# A minibinder on the surface of 8-oxo-dGTP diphosphatase

The surface this binder covers on bacterial 8-oxo-dGTP diphosphatase is a largely nonpolar stretch of β-sheet, bordered by loops and helices. The binder has 72 residues and lays its first helix across this patch, with its own strands and loops alongside. All structures and binding outcomes here are predicted, and none is measured.

Target sequence: MLMVVAVAMVDRDGRILVQQRPEGRAMAGLWEFPGGKLEAGETPEQALVRELAEELAIDVEEACLAPACFASDTLGEKHLLLLLYVCRKWRGTPVAQEASALRWVRPAQLHALDMPPADKPLIGLLEALV

Starting binder sequence: MTEKELTAVTEYFLRRMYWQMGYRFVSGEETDDPPPDNSVNVGFADRVVEGNDEEVWFLGNVFRFRRRDADQ

This is the structural model for those sequences.
């Protein structure tokens, strides 16, 4: 069982940030919420603050990360548990430091994106919250 | 991660998520029972909604929550 934390960054217009998985990685070209694996000794929020700095060059306070929903799926031979947060406040402008691209999309537009299986169940749940 | 660690992080996350939804944590316990017939599968978890109560069944555990305004 693999645990991943992710975040829906919601801007003032209600758009959500998604990032495109880079070449050379599993599911290259698919769009996903920013995030990553939980490391030993981290809370989910600590992991997200670390991952957002690494992936997007932004500074996020833990208090601005709100638990929103969760989903699970199979990733190859492993089972994946994905914990999704919502964040509406950060410092800096997101820059793709690892991803191939970034997109700001309205929640309803998420259904049209090619997303990993684990992220897809979160779309409907997220629409109800934002 | 071990099952204990996974359960602990999941409980941590669920308690905060439900608190923001207006629910307080009531109990968490291990169980060999299958999820009830009225549960709805939500990924690797099964959710029960019954009046002011909600339960999440996950990896042999049941986490129980109650709406805070039900105590007033």
């Amino acid at each position: 069982m693999l645990m991943v934390v992710a975040v829906a960054m919601v801007d003032r217009d209600g758009r959500i940030l998604v990032q495109q998985r880079p070449e050379g990685r599993a599911m290259a070209g698919l769009w996903e919420f920013p995030g990553g694996k939980l490391e030993a000794g981290e809370t989910p929020e600590q992991a997200l603050v670390r991952e957002l700095a690494e992936e997007l060059a932004i500074d996020v306070e833990e208090a601005c990360l709100a638990p929103a929903c969760f989903a699970s799926d199979t990733l190859g031979e492993k089972h994946l548990l994905l914990l999704l947060y919502v964040c509406r406040k950060w410092r800096g402008t997101p820059v793709a430091q690892e991803a191939s691209a970034l997109r700001w999309v309205r929640p309803a537009q998420l259904h049209a994106l090619d997303m990993p299986p684990a992220d897809k169940p979160l779309i409907g749940l997220l629409e109800a919250l934002v | 991660m071990t099952e204990k660690e996974l359960t602990a992080v999941t409980e941590y996350f669920l308690r905060r998520m439900y608190w923001q939804m207006g629910y307080r944590f009531v109990s968490g316990e291990e169980t060999d029972d299958p999820p009830p017939d009225n549960s709805v599968n939500v990924g690797f978890a099964d959710r029960v909604v019954e009046g002011n109560d909600e339960e999440v069944w996950f990896l042999g555990n049941v986490f129980r929550f109650r709406r805070r305004d039900a105590d007033q």

Each trial makes its replacements in the working design, the best binder so far, and is compared with it. Replacements always refer to binder residues.

## The first helix and its surroundings

Trial 1 combines p.Met17Trp + p.Ala45Ile. The binder's helical Met17 lies against target Pro67, Ala68 and Cys69, while Ala45, on its third strand, touches target Phe70. The pair ranks about level with the start and is not kept. Tryptophan trades the contact with target Cys69 for Phe70 and hydrogen-bonds to the backbone of target Ala68. Isoleucine stays on target Phe70, and binder Gln20 gains a hydrogen bond to the target backbone at Pro67. These extra bonds bring no evident net benefit.

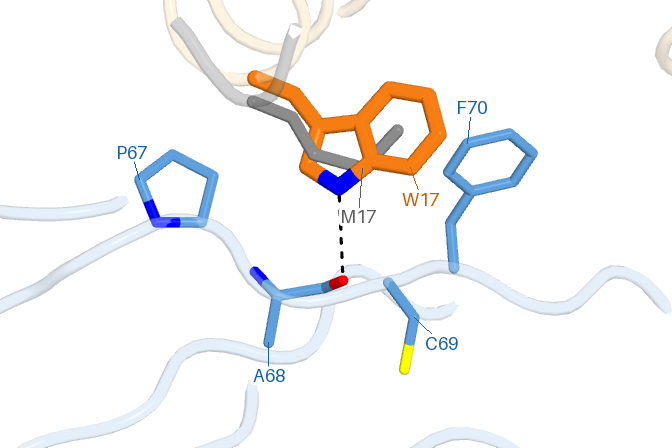
The p.Met17Trp replacement, with the old side chain gray, the new one orange, and target Pro67, Ala68, Cys69 and Phe70 blue. Here and below, any dashes link polar atoms that lie close in one sampled model; the description keeps to bonds found in a majority of the models.

Trial 2, p.Leu14Tyr, changes a helix residue that rests on target Phe70. The variant is a poorer predicted binder, so leucine stays. No reliable bound arrangement emerges, which leaves it a guess that the longer, rigid tyrosine fits badly here.

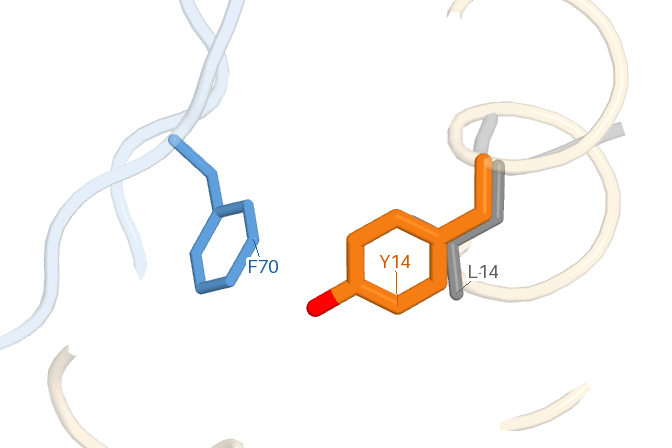
The p.Leu14Tyr replacement beside target Phe70.

In trial 3, p.Val9His replaces a small helix side chain nestled among target Met3, Leu38 and Pro44. It is predicted to weaken binding and is dropped. Histidine keeps target Met3 and Pro44 but loses Leu38. One turn away, binder Tyr12 loses its contacts with target Pro44 and Glu45, including the hydrogen bond to the glutamate. A polar ring probably suits this nonpolar spot poorly and unsettles its neighbor.

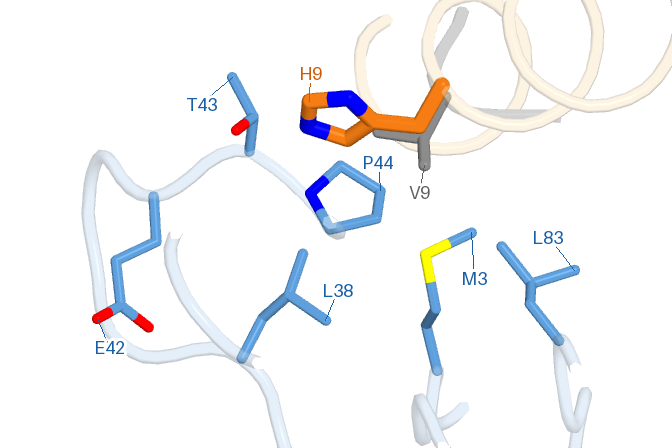
The p.Val9His replacement among target residues including Met3, Leu38 and Pro44.

Trial 4 makes p.Phe13Ile in the middle of the helix, where the ring meets target Pro67, Cys69, Phe70, Leu83 and Tyr85. This variant ranks far worse, and phenylalanine is retained. The binder cannot be placed with confidence, but a short, branched side chain seems unlikely to fill the space the ring occupies.

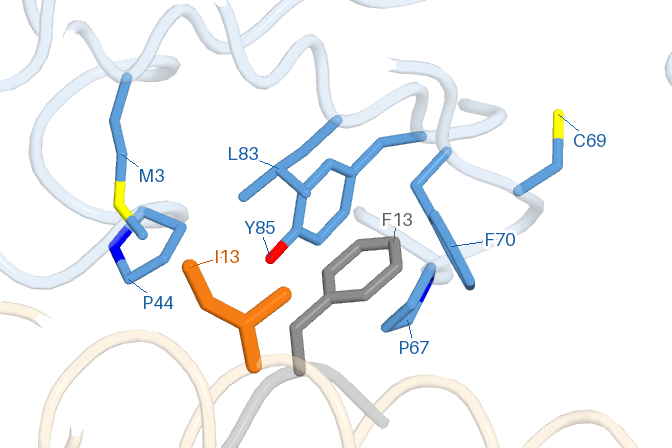
The p.Phe13Ile replacement amid target residues including Pro67, Cys69, Phe70, Leu83 and Tyr85.

Trial 5 is p.Leu6Asn, early in the helix, where leucine touches target Met1 and Met3. The result is a better predicted binder and becomes the working design. Asparagine touches the same residues, so the contacts do not explain the gain.

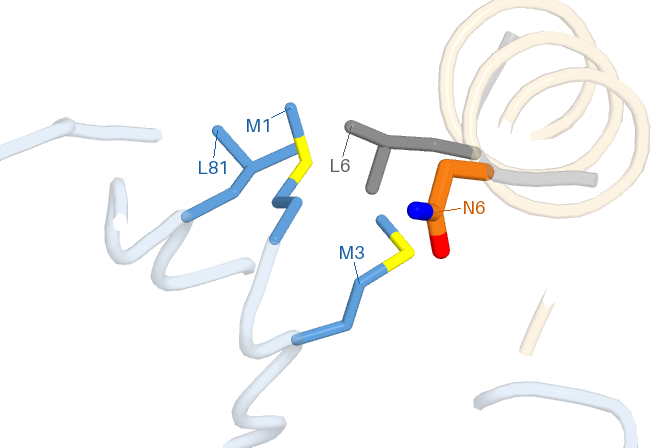
The p.Leu6Asn replacement near target Met1, Met3 and Leu81.

## Around target Phe70 and Ser72

Trial 6 pairs p.Gly43Ala + p.Phe44Gly in a binder loop. In the working design, Gly43 only grazes target Ser72, while Phe44 leans against it. The variant scores far above the working design, and both replacements are carried forward.

Binder Ala43 now sits against target Ala71 and forms a backbone-to-backbone hydrogen bond with target Ser72, which the new glycine hardly reaches. Binder Arg47 also gains contact with target Phe70. Moving the flexible glycine along the loop may let the backbone settle against the target strand, though neither replacement can be credited alone.

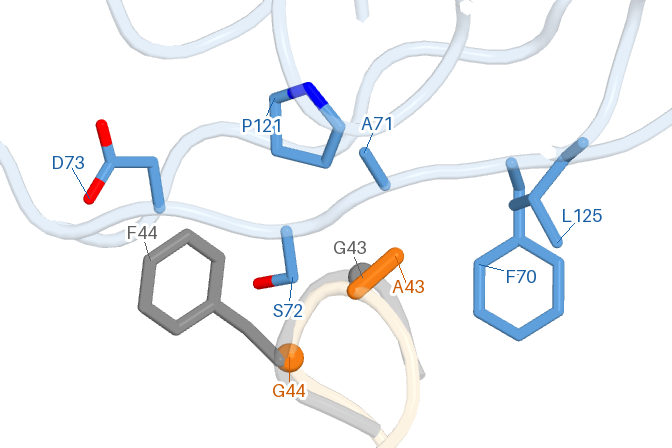
The p.Gly43Ala + p.Phe44Gly replacements beside target residues including Phe70, Ala71 and Ser72.

Trial 7, p.Phe13Met, puts a flexible chain in place of the ring surrounded by target Pro67, Cys69, Phe70, Leu83 and Tyr85. It is predicted to be very harmful and is set aside. Methionine reaches target Pro67, Leu83 and Tyr85 but misses Cys69 and Phe70. Binder Arg47 leaves target Phe70, while binder Phe58 gains that contact and loses target Met1. Since neither isoleucine nor methionine substitutes, the site probably needs a broad, flat shape as well as nonpolar character.

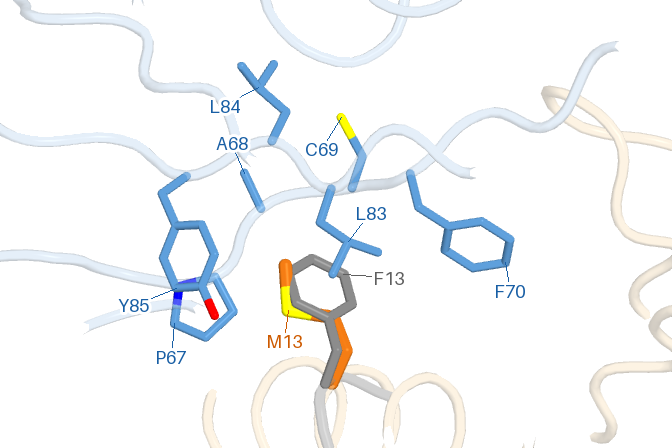
The p.Phe13Met replacement with target residues including Pro67, Cys69, Phe70, Leu83 and Tyr85.

In trial 8, p.Arg47Ile alters the third-strand arginine lying against target Phe70. The ranking hardly moves, and arginine stays. Isoleucine makes no lasting contact with the target, which suggests that the arginine's contact contributes little.

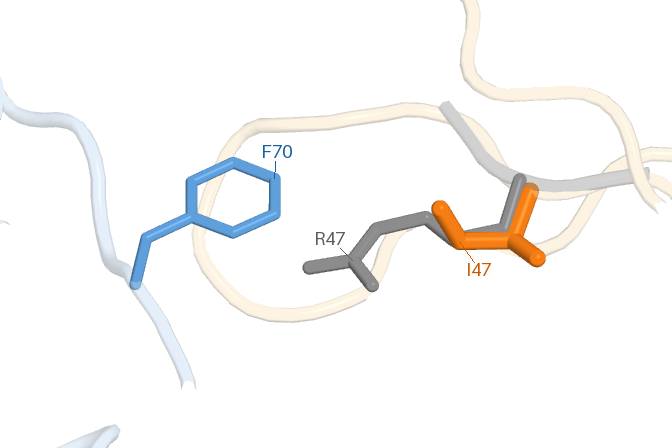
The p.Arg47Ile replacement near target Phe70.

## The fourth strand and adjoining loop

Trial 9 makes p.Leu59Lys at a loop position touching target Met1 and His79. The replacement is predicted to be harmless but offers no advantage, so it is not adopted. Lysine preserves both contacts and adds a hydrogen bond to target His79. Competition from water may leave that bond with little net value.

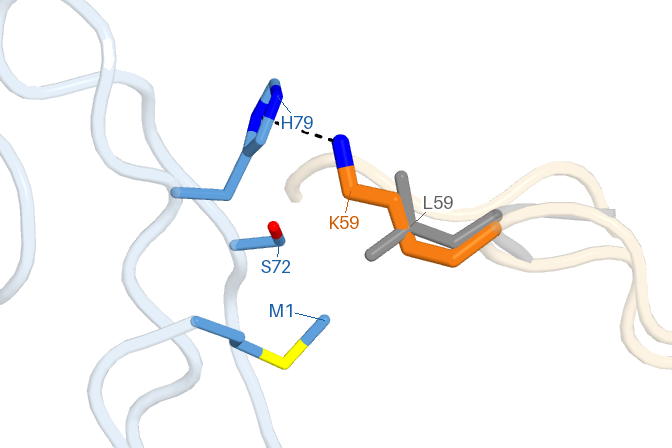
The p.Leu59Lys replacement with target Met1, Ser72 and His79.

Trial 10, p.Phe58Tyr, adds a hydroxyl to a fourth-strand ring that contacts target Met1, Ser72 and Leu81. It is predicted to strengthen binding and joins the working design. Tyrosine keeps those contacts and hydrogen-bonds to target Ser72. Gaining a polar partner without sacrificing packing plausibly helps in this setting.

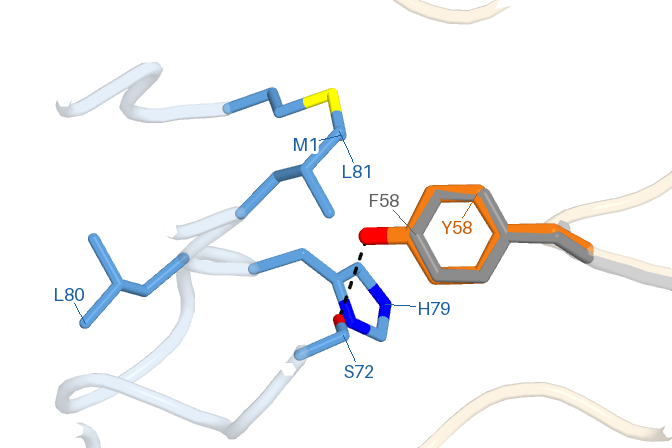
The p.Phe58Tyr replacement among target residues including Met1, Ser72 and Leu81.

Trial 11 combines p.Tyr58Leu + p.Leu59Pro. It removes the tyrosine that touches target Met1 and Leu81 and bonds to Ser72, along with the leucine on target Met1 and His79. The pair scores about even with the working design, which stays unchanged.

Binder Leu58 only brushes target Phe70, Ser72 and Leu81, the proline keeps target His79, and binder Val56 gains target Phe70. The new packing or a stiffer loop may offset the losses. The effects cannot be separated, but the tyrosine's hydrogen bond appears dispensable in this combination.

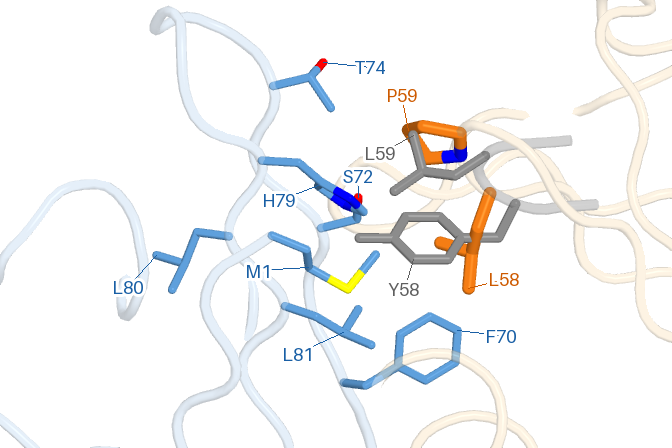
The p.Tyr58Leu + p.Leu59Pro replacements near target residues including Met1, Phe70, Ser72, His79 and Leu81.

## Along the helix face

In trial 12, p.Val9Ile enlarges the valine between target Met3, Leu38 and Pro44. Predicted binding is essentially unchanged, and valine remains. Isoleucine touches the same residues. Taken with the histidine result, this suggests that the site accepts a little extra bulk if it is aliphatic.

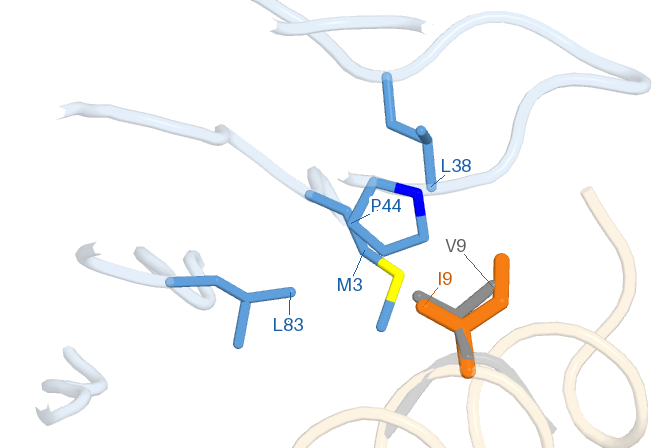
The p.Val9Ile replacement with target Met3, Leu38, Pro44 and Leu83.

Trial 13 applies p.Leu14Tyr to the current working design, whose leucine still rests on target Phe70. The variant is a far poorer predicted binder and is discarded. Tyrosine also touches target Phe70, so the contacts alone do not account for the drop. Its size or its hydroxyl may be hard to accommodate in either background.

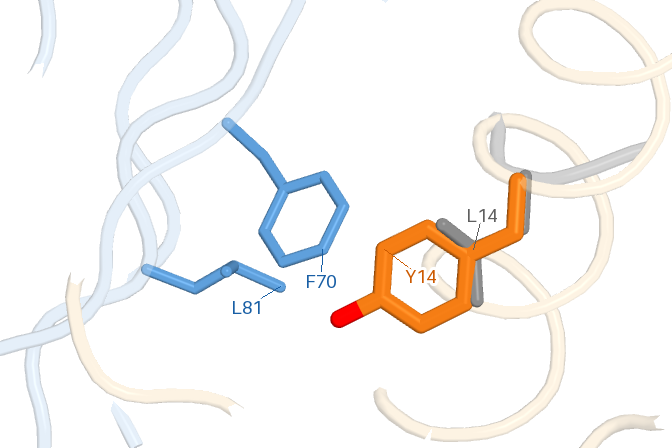
The p.Leu14Tyr replacement beside target Phe70 and Leu81.

Trial 14, p.Arg16Asn, replaces a helix arginine that forms a salt bridge with target Glu45. It ranks about the same, leaving arginine in place. Asparagine only skims target Glu45 and Pro67, while binder Gln20 gains contact with that proline. The salt bridge may be worth little, as is common at protein surfaces, or the new contact may compensate.

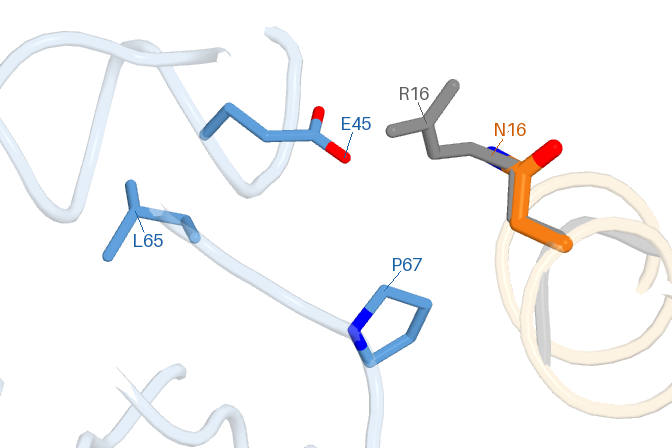
The p.Arg16Asn replacement near target Glu45, Leu65 and Pro67.

Trial 15 makes p.Met17Ile, where methionine now spans target Pro67, Ala68, Cys69 and Phe70. The variant scores below the working design and is not kept. Isoleucine retains all of these but target Phe70. Binder Val9 loses target Pro44, although binder Gln20 gains a hydrogen bond to the backbone of target Pro67. Reach may matter here, since the larger tryptophan also meets target Phe70 and is tolerated in the pair from trial 1.

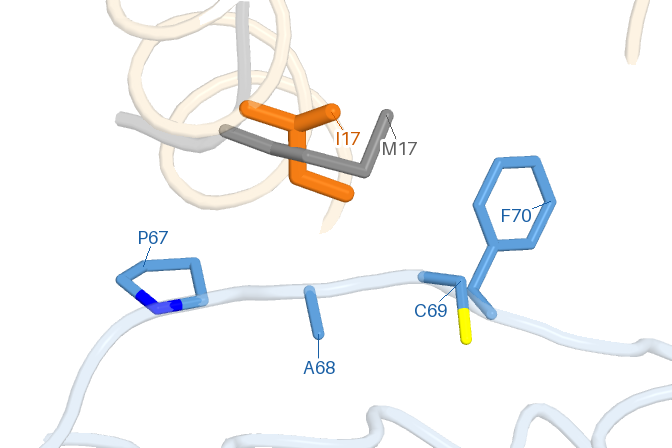
The p.Met17Ile replacement with target Pro67, Ala68, Cys69 and Phe70.

## The amino-terminal region and third strand

Trial 16 joins p.Met1Ile + p.Arg47Leu. The binder's Met1 touches target Leu38, and its Arg47 touches target Phe70. Together the replacements are predicted to be harmful, and neither is kept. Isoleucine spreads over target Leu38, Glu39 and Ala40, while leucine finds no stable target partner. Losing the arginine's contact is tolerated in trial 8, so the contacts offer no clear explanation, and either replacement could be responsible.

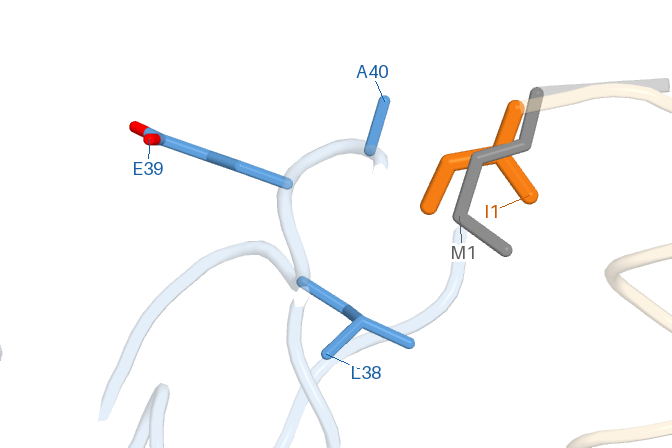
The p.Met1Ile replacement beside target Leu38, Glu39 and Ala40.

In trial 17, p.Thr10Ile changes a helix threonine lying against target Leu81. The variant is a comparable predicted binder, so threonine stays. Isoleucine adds contacts with target Met1 and Met3, but binder Leu59 loses target Met1. The gain and loss may cancel.

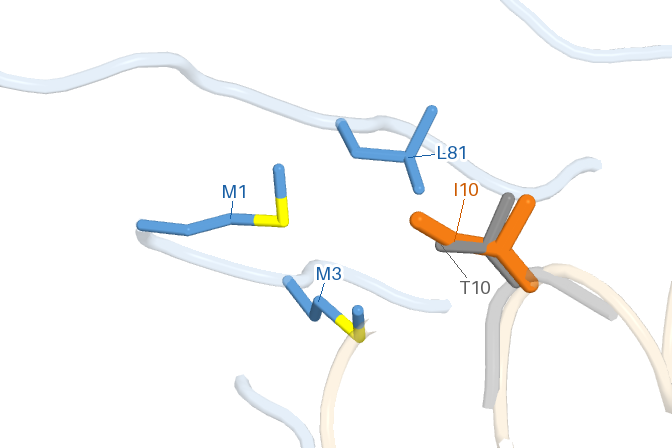
The p.Thr10Ile replacement with target Met1, Met3 and Leu81.

Trial 18 repeats p.Arg47Ile, now with binder Tyr58 present and the arginine still against target Phe70. It ranks level with the working design and is not adopted. Isoleucine again has no persistent target contact, supporting the inference that this arginine plays a minor part.

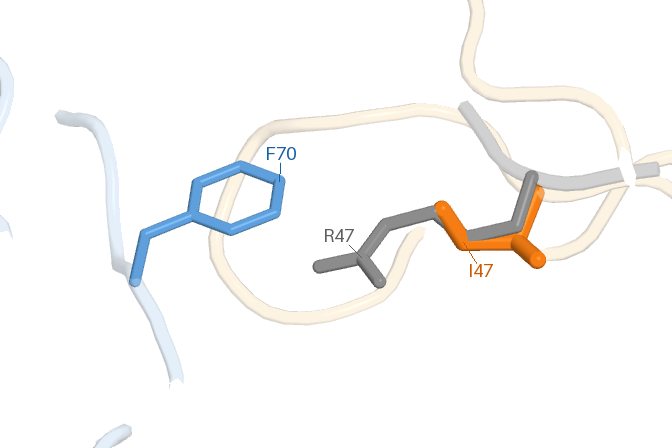
The p.Arg47Ile replacement beside target Phe70.

## The whole interface

The best design overall carries p.Leu6Asn + p.Gly43Ala + p.Phe44Gly + p.Phe58Tyr. It ranks far better than the start, and its interface is predicted with confidence.

Final binder sequence: MTEKENTAVTEYFLRRMYWQMGYRFVSGEETDDPPPDNSVNVAGADRVVEGNDEEVWYLGNVFRFRRRDADQ

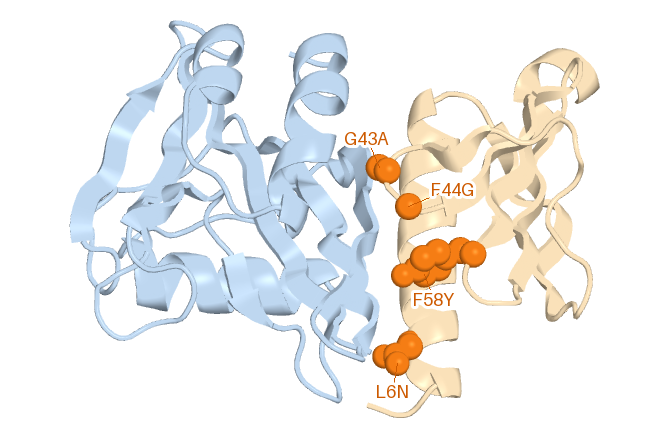
The final complex, with the target pale blue, the binder pale orange and side chains that differ from the start shown as orange spheres.

The predictions favor a binder helix with closely fitted nonpolar side chains over the target's sheet. Binder Phe13 is central, with its aromatic ring among target Pro67, Cys69, Phe70, Leu83 and Tyr85. Around it, the preferred binder residues are leucine at 14, a long side chain such as methionine at 17, and valine or isoleucine at 9. At binder position 6, asparagine ranks above leucine.

Beside target Ser72, the predictions favor binder Ala43 and Gly44 together, with a hydrogen bond between the two backbones, and tyrosine over phenylalanine at binder position 58. Binder positions 10, 16, 47 and 59 each tolerate the single replacement tried there, and added contacts alone do not assure a higher rank.

The binder choices to avoid, on these predictions, are isoleucine or methionine at 13 and tyrosine at 14 above all, followed by histidine at 9, isoleucine at 17, and the pairing of isoleucine at 1 with leucine at 47.